The starting design is a nanobody of 113 residues that sets all three of its binding loops (CDRs) against helices and a neighbouring strand of its target, a DUF4440 domain-containing protein from Legionella israelensis. None of the binders here was made or tested; their structures and binding effects are predictions.

Target sequence: MPIGQEEIIELSHQFHNLVMVKKGNAEQQSEFFLYPEPRIFLLHGEDVSLQKNHEIHQKLIDEIHIPQKSWLITPLCNDPERVRAVGCVYWEGRVRHSKNREKIKCFVGEDWIVQRTSDGQLKFVLYINAYHHFLPDSAKISF

Starting nanobody: QVQLVESGGGLVQPGRSLRLSCAASGYISTIIWAAWYRQAPGKQRELVASIFSSGKTDYADSVKGRFTISRDNGKNTVYLQMNSLKPEDTAVYYCNVGFNLYWGQGTQVTVSS

Modelled complex:
């Protein structure tokens, strides 16, 4: 069955809830990835391990994520079980130990490769944060 | 909209077995993590067992060796096999998916003589 927008949004909900709300560790995060020891690709060519991603999110509180409804989904190499998904997720949060705890608000451009495994589960193959668009009233704090 | 439907609860005598099922439907095509929780009257909801899509499991100490969580990946269904039931296992059992993202409405398990 072809991978569609609703399935991509549901994968986003589960992964982001684990990472941002439950502060899931590297082992828990790895369940979402097809290959062992995956990398999360950030802006400017930086990539991080799942352990580093966990450490980053441990420094954040009050995180919320809202996947937007306009995802572009393209089958790769005529395989309906593997797609490139390009979309946007609204994110906000605060730095845990910031004196003023100013709220950071942005839209995160997502660029993923997602594959359905033979047992029917969706897994990330590639996970890229392509851009951040900070809102005018956002705190200006670099991650 | 994701919906979780539990089944398999009931009244049983101590030492008997029950098998709970949780079927997921709606816009969900994958379950990376699922769990069973339980809540006895006047007590807090507690984790009983959890399972990842890889098959990795975890159990509360009070149920280890007696309960087995399993899943059918092709049907998006999660099971809890409960053996050697004790009166202390009496509770409403809830299915949970997505690390507390979705909850079922619960199924009653009552263990009494």
């Amino acid at each position: 069955m072809p991978i569609g927008q609703e399935e991509i949004i549901e994968l986003s909900h589960q992964f982001h809830n684990l990472v941002m709300v439950k502060k899931g560790n590297a082992e828990q995060q790895s369940e979402f990835f097809l290959y062992p020891e995956p990398r999360i690709f950030l802006l400017h060519g930086e990539d991080v391990s799942l352990q580093k991603n966990h450490e980053i999110h441990q420094k954040l509180i009050d995180e919320i994520h809202i996947p937007q409804k306009s995802w572009l989904i393209t089958p790769l190499c005529n395989d309906p079980e593997r797609v490139r998904a390009v979309g946007c997720v609204y994110w906000e949060g605060r730095v845990r130990h910031s004196k003023n705890r100013e709220k950071i608000k942005c839209f995160v451009g997502e660029d993923w490769i997602v594959q359905r495994t033979s047992d029917g589960q969706l897994k990330f193959v590639l996970y890229i944060n392509a851009y951040h668009h900070f809102l005018p009233d956002s705190a200006k704090i670099s991650f | 909209q994701v919906q979780l439907v539990e089944s398999g609860g009931g009244l049983v005598q101590p030492g008997r077995s029950l098998r709970l099922s949780c079927a997921a439907s709606g816009y969900i095509s994958t379950i990376i993590w699922a769990a069973w929780y339980r809540q006895a009257p006047g007590k807090q909801r507690e984790l009983v067992a959890s399972i990842f899509s890889s098959g990795k499991t975890d159990y509360a100490d009070s149920v280890k060796g007696r309960f087995t969580i399993s899943r059918d990946n092709g049907k998006n269904t999660v099971y809890l096999q409960m053996n050697s039931l004790k009166p202390e296992d009496t509770a409403v059992y809830y299915c949970n998916v997505g690390f507390n993202l979705y909850w079922g409405q619960g199924t009653q398990v009552t263990v009494s003589s």

Numbering runs sequentially along each chain, without an antibody scheme. In CDR1, Thr30 hydrogen-bonds to target Gln14, Gln121 and Leu122, while Ile32 rests against target Glu31 and Phe32. CDR2 meets the same glutamate through Phe52, Ser54 and Lys56. In CDR3, Phe99 lies against target Leu18 and Phe32, and Leu101 and Tyr102 follow the helix bearing target Glu10, His13 and Gln14. Each step modifies the baseline, meaning the best design so far, and is compared with it.

## Step 1: Ser29 and Thr30

What Ser29→Leu and Thr30→Glu produce is much weaker predicted binding. In the baseline, Ser29 hydrogen-bonds to target Glu7, and Thr30 fits against target Gln121 and Leu122. The variant has no reliable placement, so any explanation is an inference: leucine has no hydroxyl to offer, and glutamate may be too long and too charged for its site. Neither is kept.

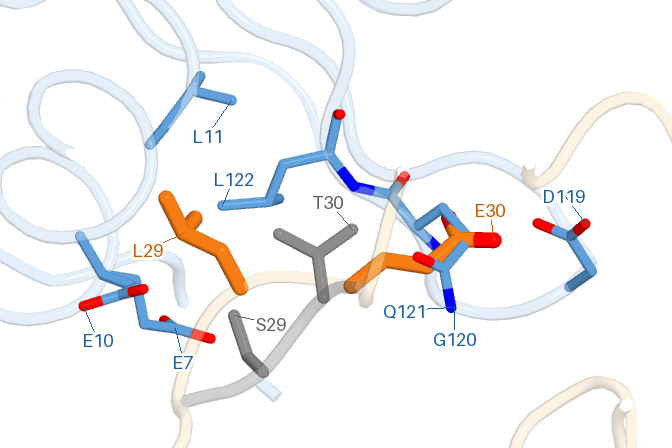
Ser29→Leu and Thr30→Glu overlaid on the baseline pose near target Glu7, Gln121 and Leu122, with old side chains gray, new ones orange and target residues blue. Only one of the repeated predictions is pictured each time, with dashes for its possible hydrogen bonds; the discussion ignores those that don't recur across predictions.

## Step 2: Leu101

Predicted binding after Leu101→Arg is worse than that of the baseline. Leucine lies against target His13 and Gln14, whereas the arginine's contacts are uncertain. A long, charged side chain probably covers this stretch of helix less well than a compact, nonpolar one. Leu101 stays.

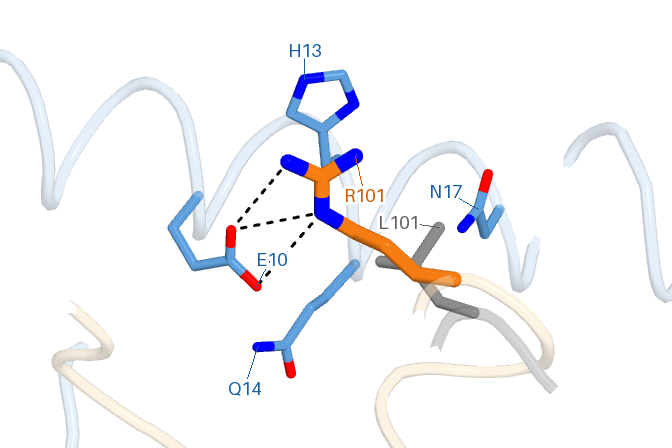
Leu101→Arg beside target Glu10, His13, Gln14 and Asn17.

## Step 3: Phe52 and Tyr102

According to the prediction, Phe52→Ser with Tyr102→Pro makes the binder far worse at holding the target. Phe52 covers target Gln28 and Glu31, and Tyr102 hydrogen-bonds to target Glu10. No dependable bound structure emerges, but removing both rings plausibly costs contact surface, and proline may also distort the backbone. The pair is discarded.

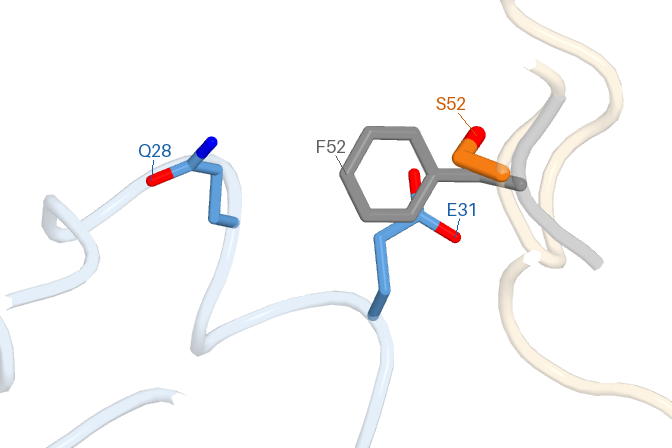
Phe52→Ser superimposed on the baseline pose, with target Gln28 and Glu31.

## Step 4: Ile31 and Tyr102

Ile31→Asn and Tyr102→Arg together yield much weaker computed binding, and the baseline stands. Ile31 bonds to target Gln121 through its backbone, so its side chain may matter mainly for loop shape. Arginine could in principle pair with target Glu10, the tyrosine's partner, but the variant is too uncertainly placed to show this. Either substitution could be responsible.

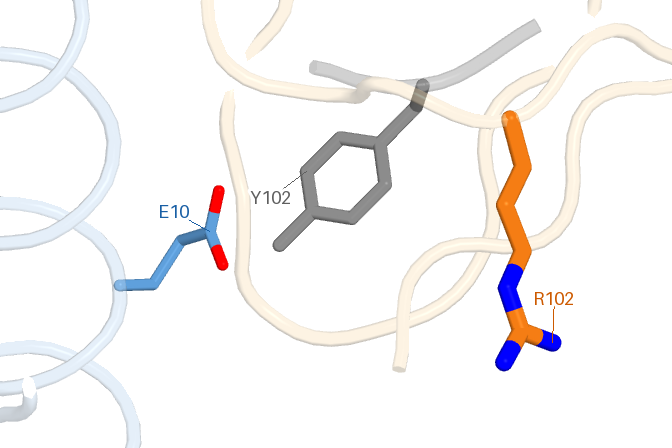
Tyr102→Arg overlaid on the baseline pose next to target Glu10.

## Step 5: Thr30 and Ser54

After Thr30→Leu and Ser54→Met, binding is expected to fall far below the baseline. The original residues hydrogen-bond to target Gln121 and Glu31, respectively. The new contacts are unresolved, but exchanging small hydroxyl-bearing side chains for larger, nonpolar ones may both remove bonds and crowd the interface. Both are dropped.

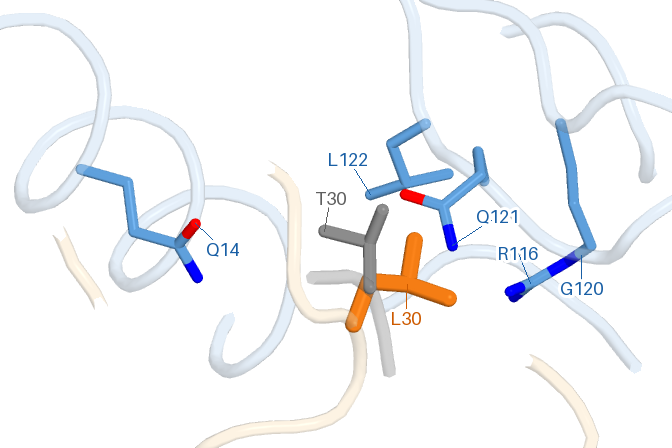
Thr30→Leu among target Gln14, Arg116, Gln121 and Leu122.

## Step 6: Thr30 and Ile32

In the prediction, Thr30→Ser with Ile32→Arg loosens the binder's hold, and the pair is not kept. Serine preserves the hydroxyl of Thr30, whereas arginine brings a charge to where Ile32 meets the ring of target Phe32. Arginine is thus the likelier cause on chemical grounds, although a paired change without a trustworthy structure cannot establish that.

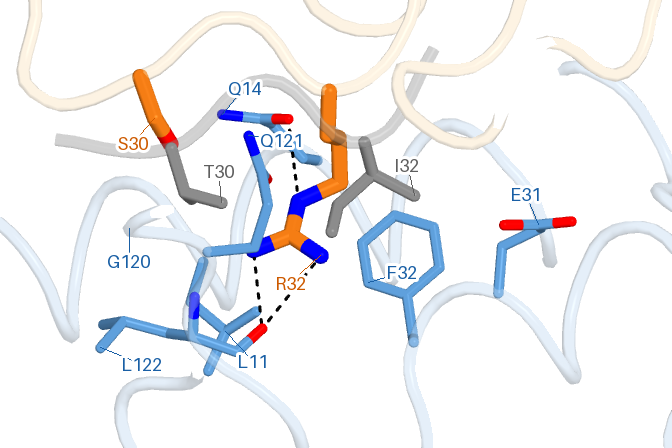
Thr30→Ser and Ile32→Arg with target Gln14, Glu31, Phe32, Gln121 and Leu122.

## Step 7: Ser53

The result of Ser53→Asn is weaker predicted binding. Ser53 touches target Gln121 and hydrogen-bonds to target Lys123. Asparagine can also form hydrogen bonds, but its position is unclear, and its larger amide may not suit the same spacing. Serine remains.

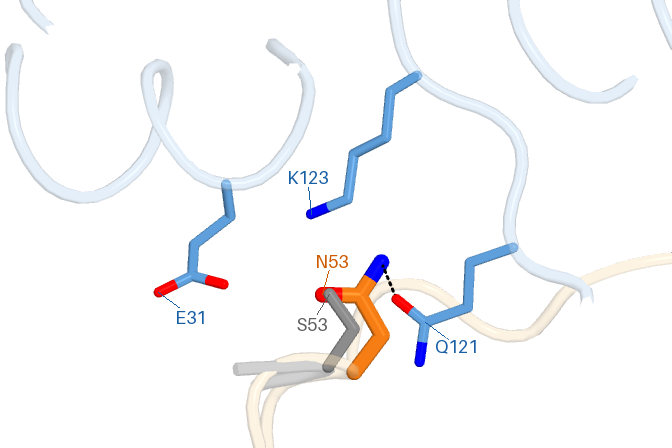
Ser53→Asn near target Glu31, Gln121 and Lys123.

## Step 8: Leu101

Modelled binding after Leu101→Tyr is far worse than that of the baseline, and the variant settles into no clear pose. Both tyrosine and arginine fall short of leucine beside target His13 and Gln14, which suggests limited room for a larger side chain, charged or not. Leucine is retained.

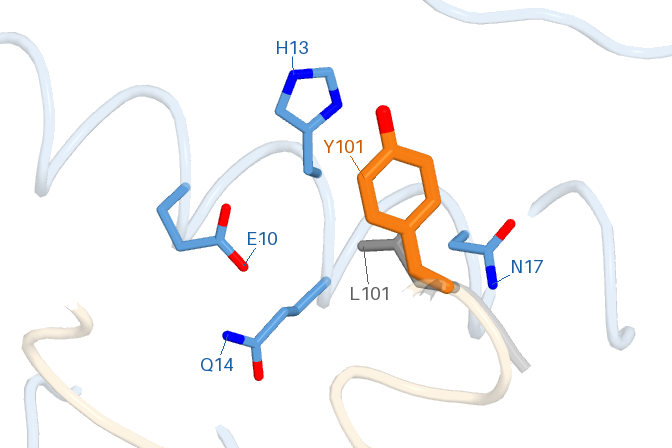
Leu101→Tyr laid over the baseline pose, with target Glu10, His13, Gln14 and Asn17.

## Step 9: Ile28

Ile28→Val is predicted to make the binder worse at holding the target, and is set aside. Ile28 leans on target Glu10, and valine is similar but one carbon smaller. With no reliable geometry for the variant, the contacts do not explain the loss.

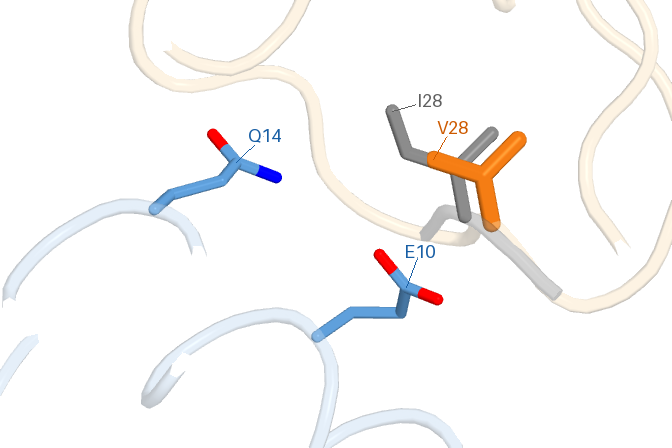
Ile28→Val beside target Glu10 and Gln14.

## Step 10: Thr30 and Ser53

What Thr30→Ile and Ser53→Glu give is much weaker computed binding, with no well-defined complex. Isoleucine keeps threonine's branching but adds bulk and lacks a hydroxyl for target Gln121 or Leu122. Glutamate might attract target Lys123, the partner of Ser53, yet could be repelled by target Glu31. The baseline is unchanged.

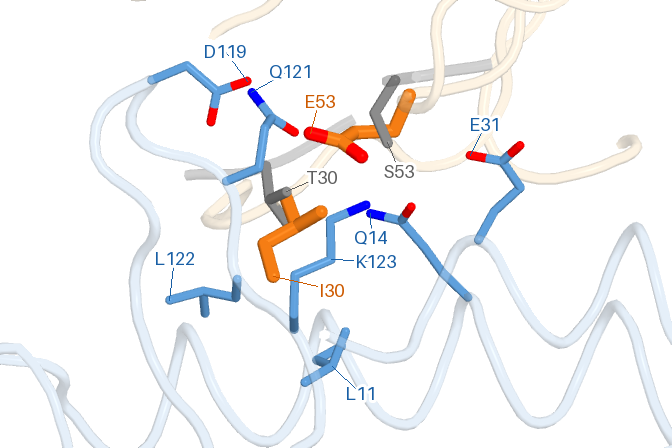
Thr30→Ile and Ser53→Glu overlaid on the baseline pose, with target Gln14, Glu31, Gln121, Leu122 and Lys123.

## Step 11: Ile32 and Ser54

With Ile32→Phe and Ser54→Glu, expected binding is far poorer than the baseline's. Both original residues contact target Glu31, Ser54 through hydrogen bonds. The new arrangement is uncertain, but the ring may overfill the isoleucine's space, and the glutamate would set one negative charge near another. Neither goes forward.

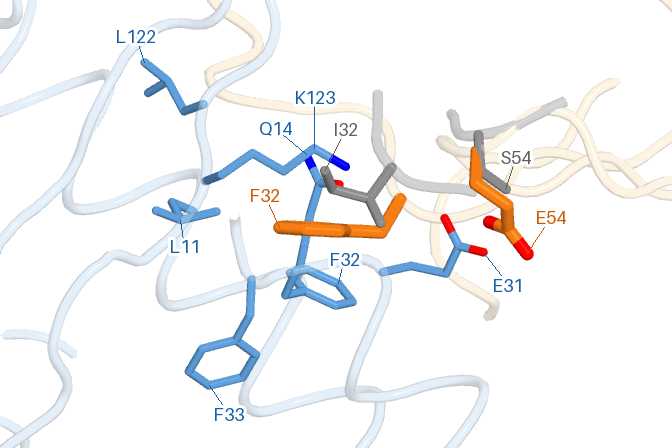
Ile32→Phe and Ser54→Glu superimposed on the baseline pose near target Glu31, Phe32 and Lys123.

## Step 12: Ile28 and Thr30

According to the prediction, Ile28→Thr with Thr30→Ser makes the binder far better at holding the target. Where Ile28 rests on target Glu10, Thr28 only grazes target Glu7 and Glu10. Ser30 preserves the threonine's interactions: a backbone hydrogen bond to target Gln14, bonds to target Gln121 and the Leu122 backbone, and close contact with those last two residues. In CDR3, Phe99 gains a contact with target Lys22.

These modest changes do not fully account for so large a gain. Smaller residues may let CDR1 seat more comfortably, and a polar threonine may suit the acidic surroundings better than isoleucine or valine. Neither substitution can be credited alone, and both enter the new baseline.

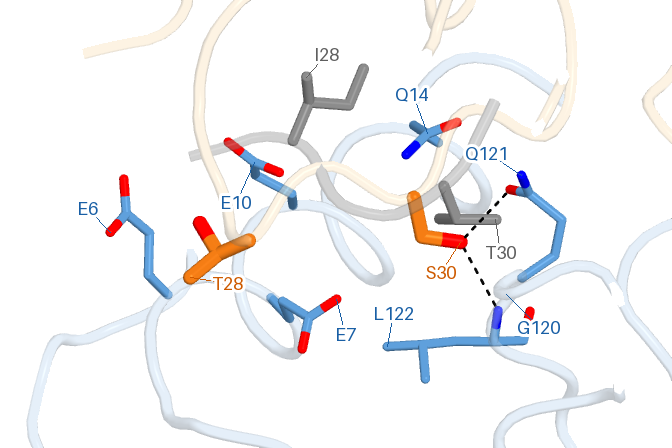
Ile28→Thr and Thr30→Ser with target Glu7, Glu10, Gln14, Gln121 and Leu122.

## Step 13: Ile32

Ile32→Leu produces much weaker predicted binding than the new baseline and leaves the pose in doubt. The two side chains have the same size and differ in where they branch. Shape therefore seems to matter, either for the fit against target Glu31 and Phe32 or for positioning the backbone that bonds to target Gln14. Ile32 stays.

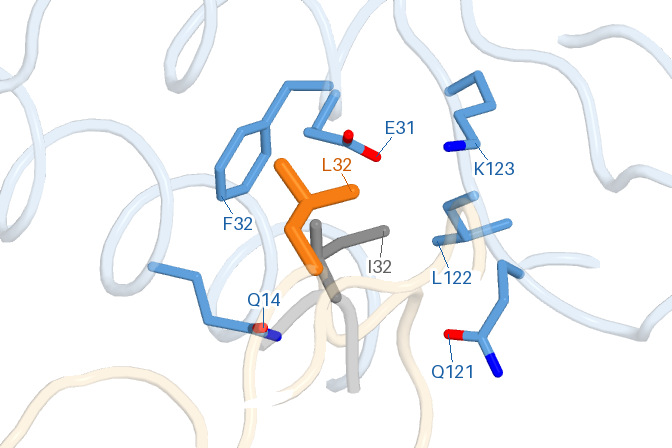
Ile32→Leu laid over the baseline pose among target Gln14, Glu31, Phe32 and Leu122.

## Step 14: Ser30 and Ile31

Computed binding after Ser30→Thr and Ile31→Leu is far worse than that of the baseline. Thr30 still touches target Gln121 but makes none of the serine's hydrogen bonds. Leu31 loses the backbone bond to target Gln121 and only brushes target Gln14. Since threonine does form those bonds at position 30 in the starting design, the loss may reflect a shift of the loop in this combination. Both substitutions are discarded.

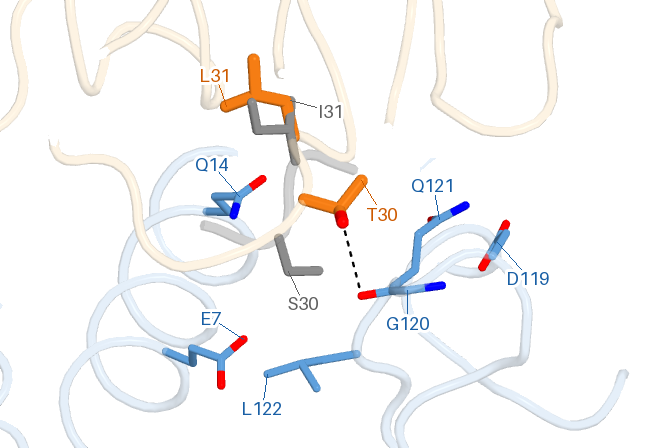
Ser30→Thr and Ile31→Leu near target Gln14, Gln121 and Leu122.

## Step 15: Ile32 and Leu101

The prediction for Ile32→Arg with Leu101→Thr is a far weaker hold on the target. In the baseline, Ile32 meets target Glu31 and Phe32, and Leu101 meets target His13. The variant cannot be placed with confidence, but both replacements are polar and probably give up nonpolar contact. Neither is kept.

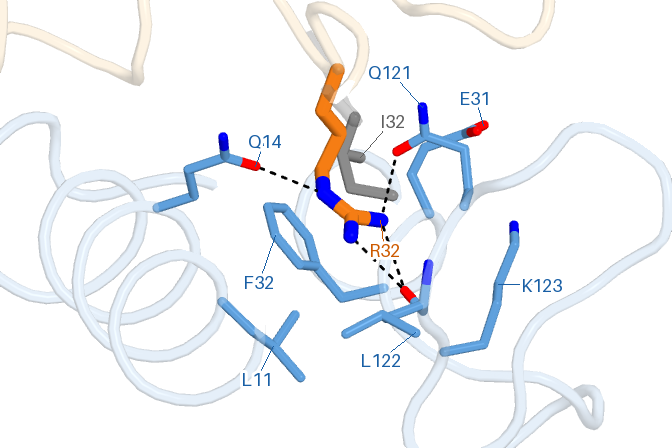
Ile32→Arg with target Gln14, Glu31, Phe32 and Leu122.

## Step 16: Asn100

What Asn100→Asp produces is tighter predicted binding. Asn100 scarcely reaches target Asn17 and Lys22, whereas Asp100 forms a salt bridge with that lysine. Aspartate adds a negative charge with almost no change of shape, and the new pairing apparently outweighs the loss of a backbone hydrogen bond between binder Gly98 and target Asn17. The substitution is carried forward.

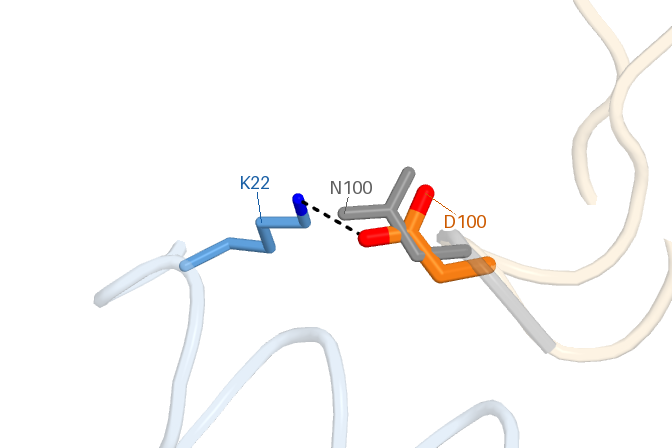
Asn100→Asp beside target Lys22.

## The resulting design and the target's preferences

The best design overall carries Ile28→Thr, Thr30→Ser and Asn100→Asp. It is predicted to bind far better than the starting nanobody, and its interface is modelled with confidence.

Final nanobody: QVQLVESGGGLVQPGRSLRLSCAASGYTSSIIWAAWYRQAPGKQRELVASIFSSGKTDYADSVKGRFTISRDNGKNTVYLQMNSLKPEDTAVYYCNVGFDLYWGQGTQVTVSS

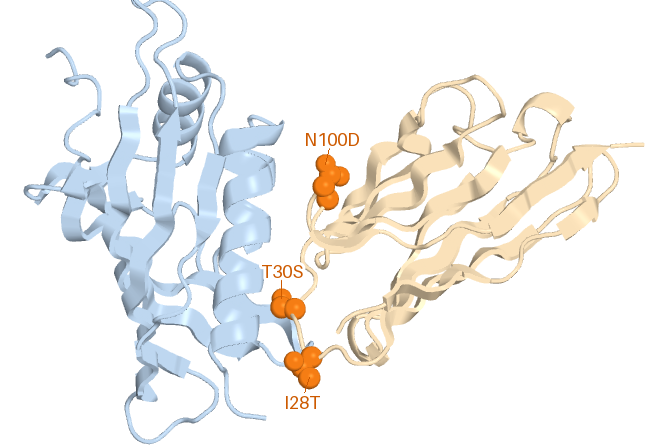
The whole final complex, with the target pale blue, the binder pale orange and side chains that differ from the start as orange spheres.

In CDR1, the predictions favor the small, polar pair Thr28 and Ser30, with Ser30 bonded to target Gln14, Gln121 and Leu122. In the final model, Thr28 touches target Met1 and Ser29 bonds to target Glu10. Ile31 and Ile32 supply backbone hydrogen bonds, and position 32 appears to need the particular shape of isoleucine.

In CDR2, the favored design keeps the ring of Phe52 against target Gln28 and Glu31, small serines at 53 and 54, and the positive Lys56 paired with target Glu27. Framework residues Asn73 and Asn76 add hydrogen bonds to target Asp119 and Gln121. In CDR3, it has the aromatic Phe99 over target Leu18, Lys22 and Phe32, an aspartate at 100 facing target Lys22, leucine at 101 along the helix, and Tyr102 bonded to target Glu10.

The predictions disfavor valine at binder position 28, leucine at 32, asparagine at 53, and arginine or tyrosine at 101, each tried alone. Larger residues at 30 and 54 and loss of the rings at 52 and 102 also fare poorly, although that evidence comes only from paired substitutions. Overall, they favor compact side chains at close contacts, with charge added where it finds a partner without adding bulk.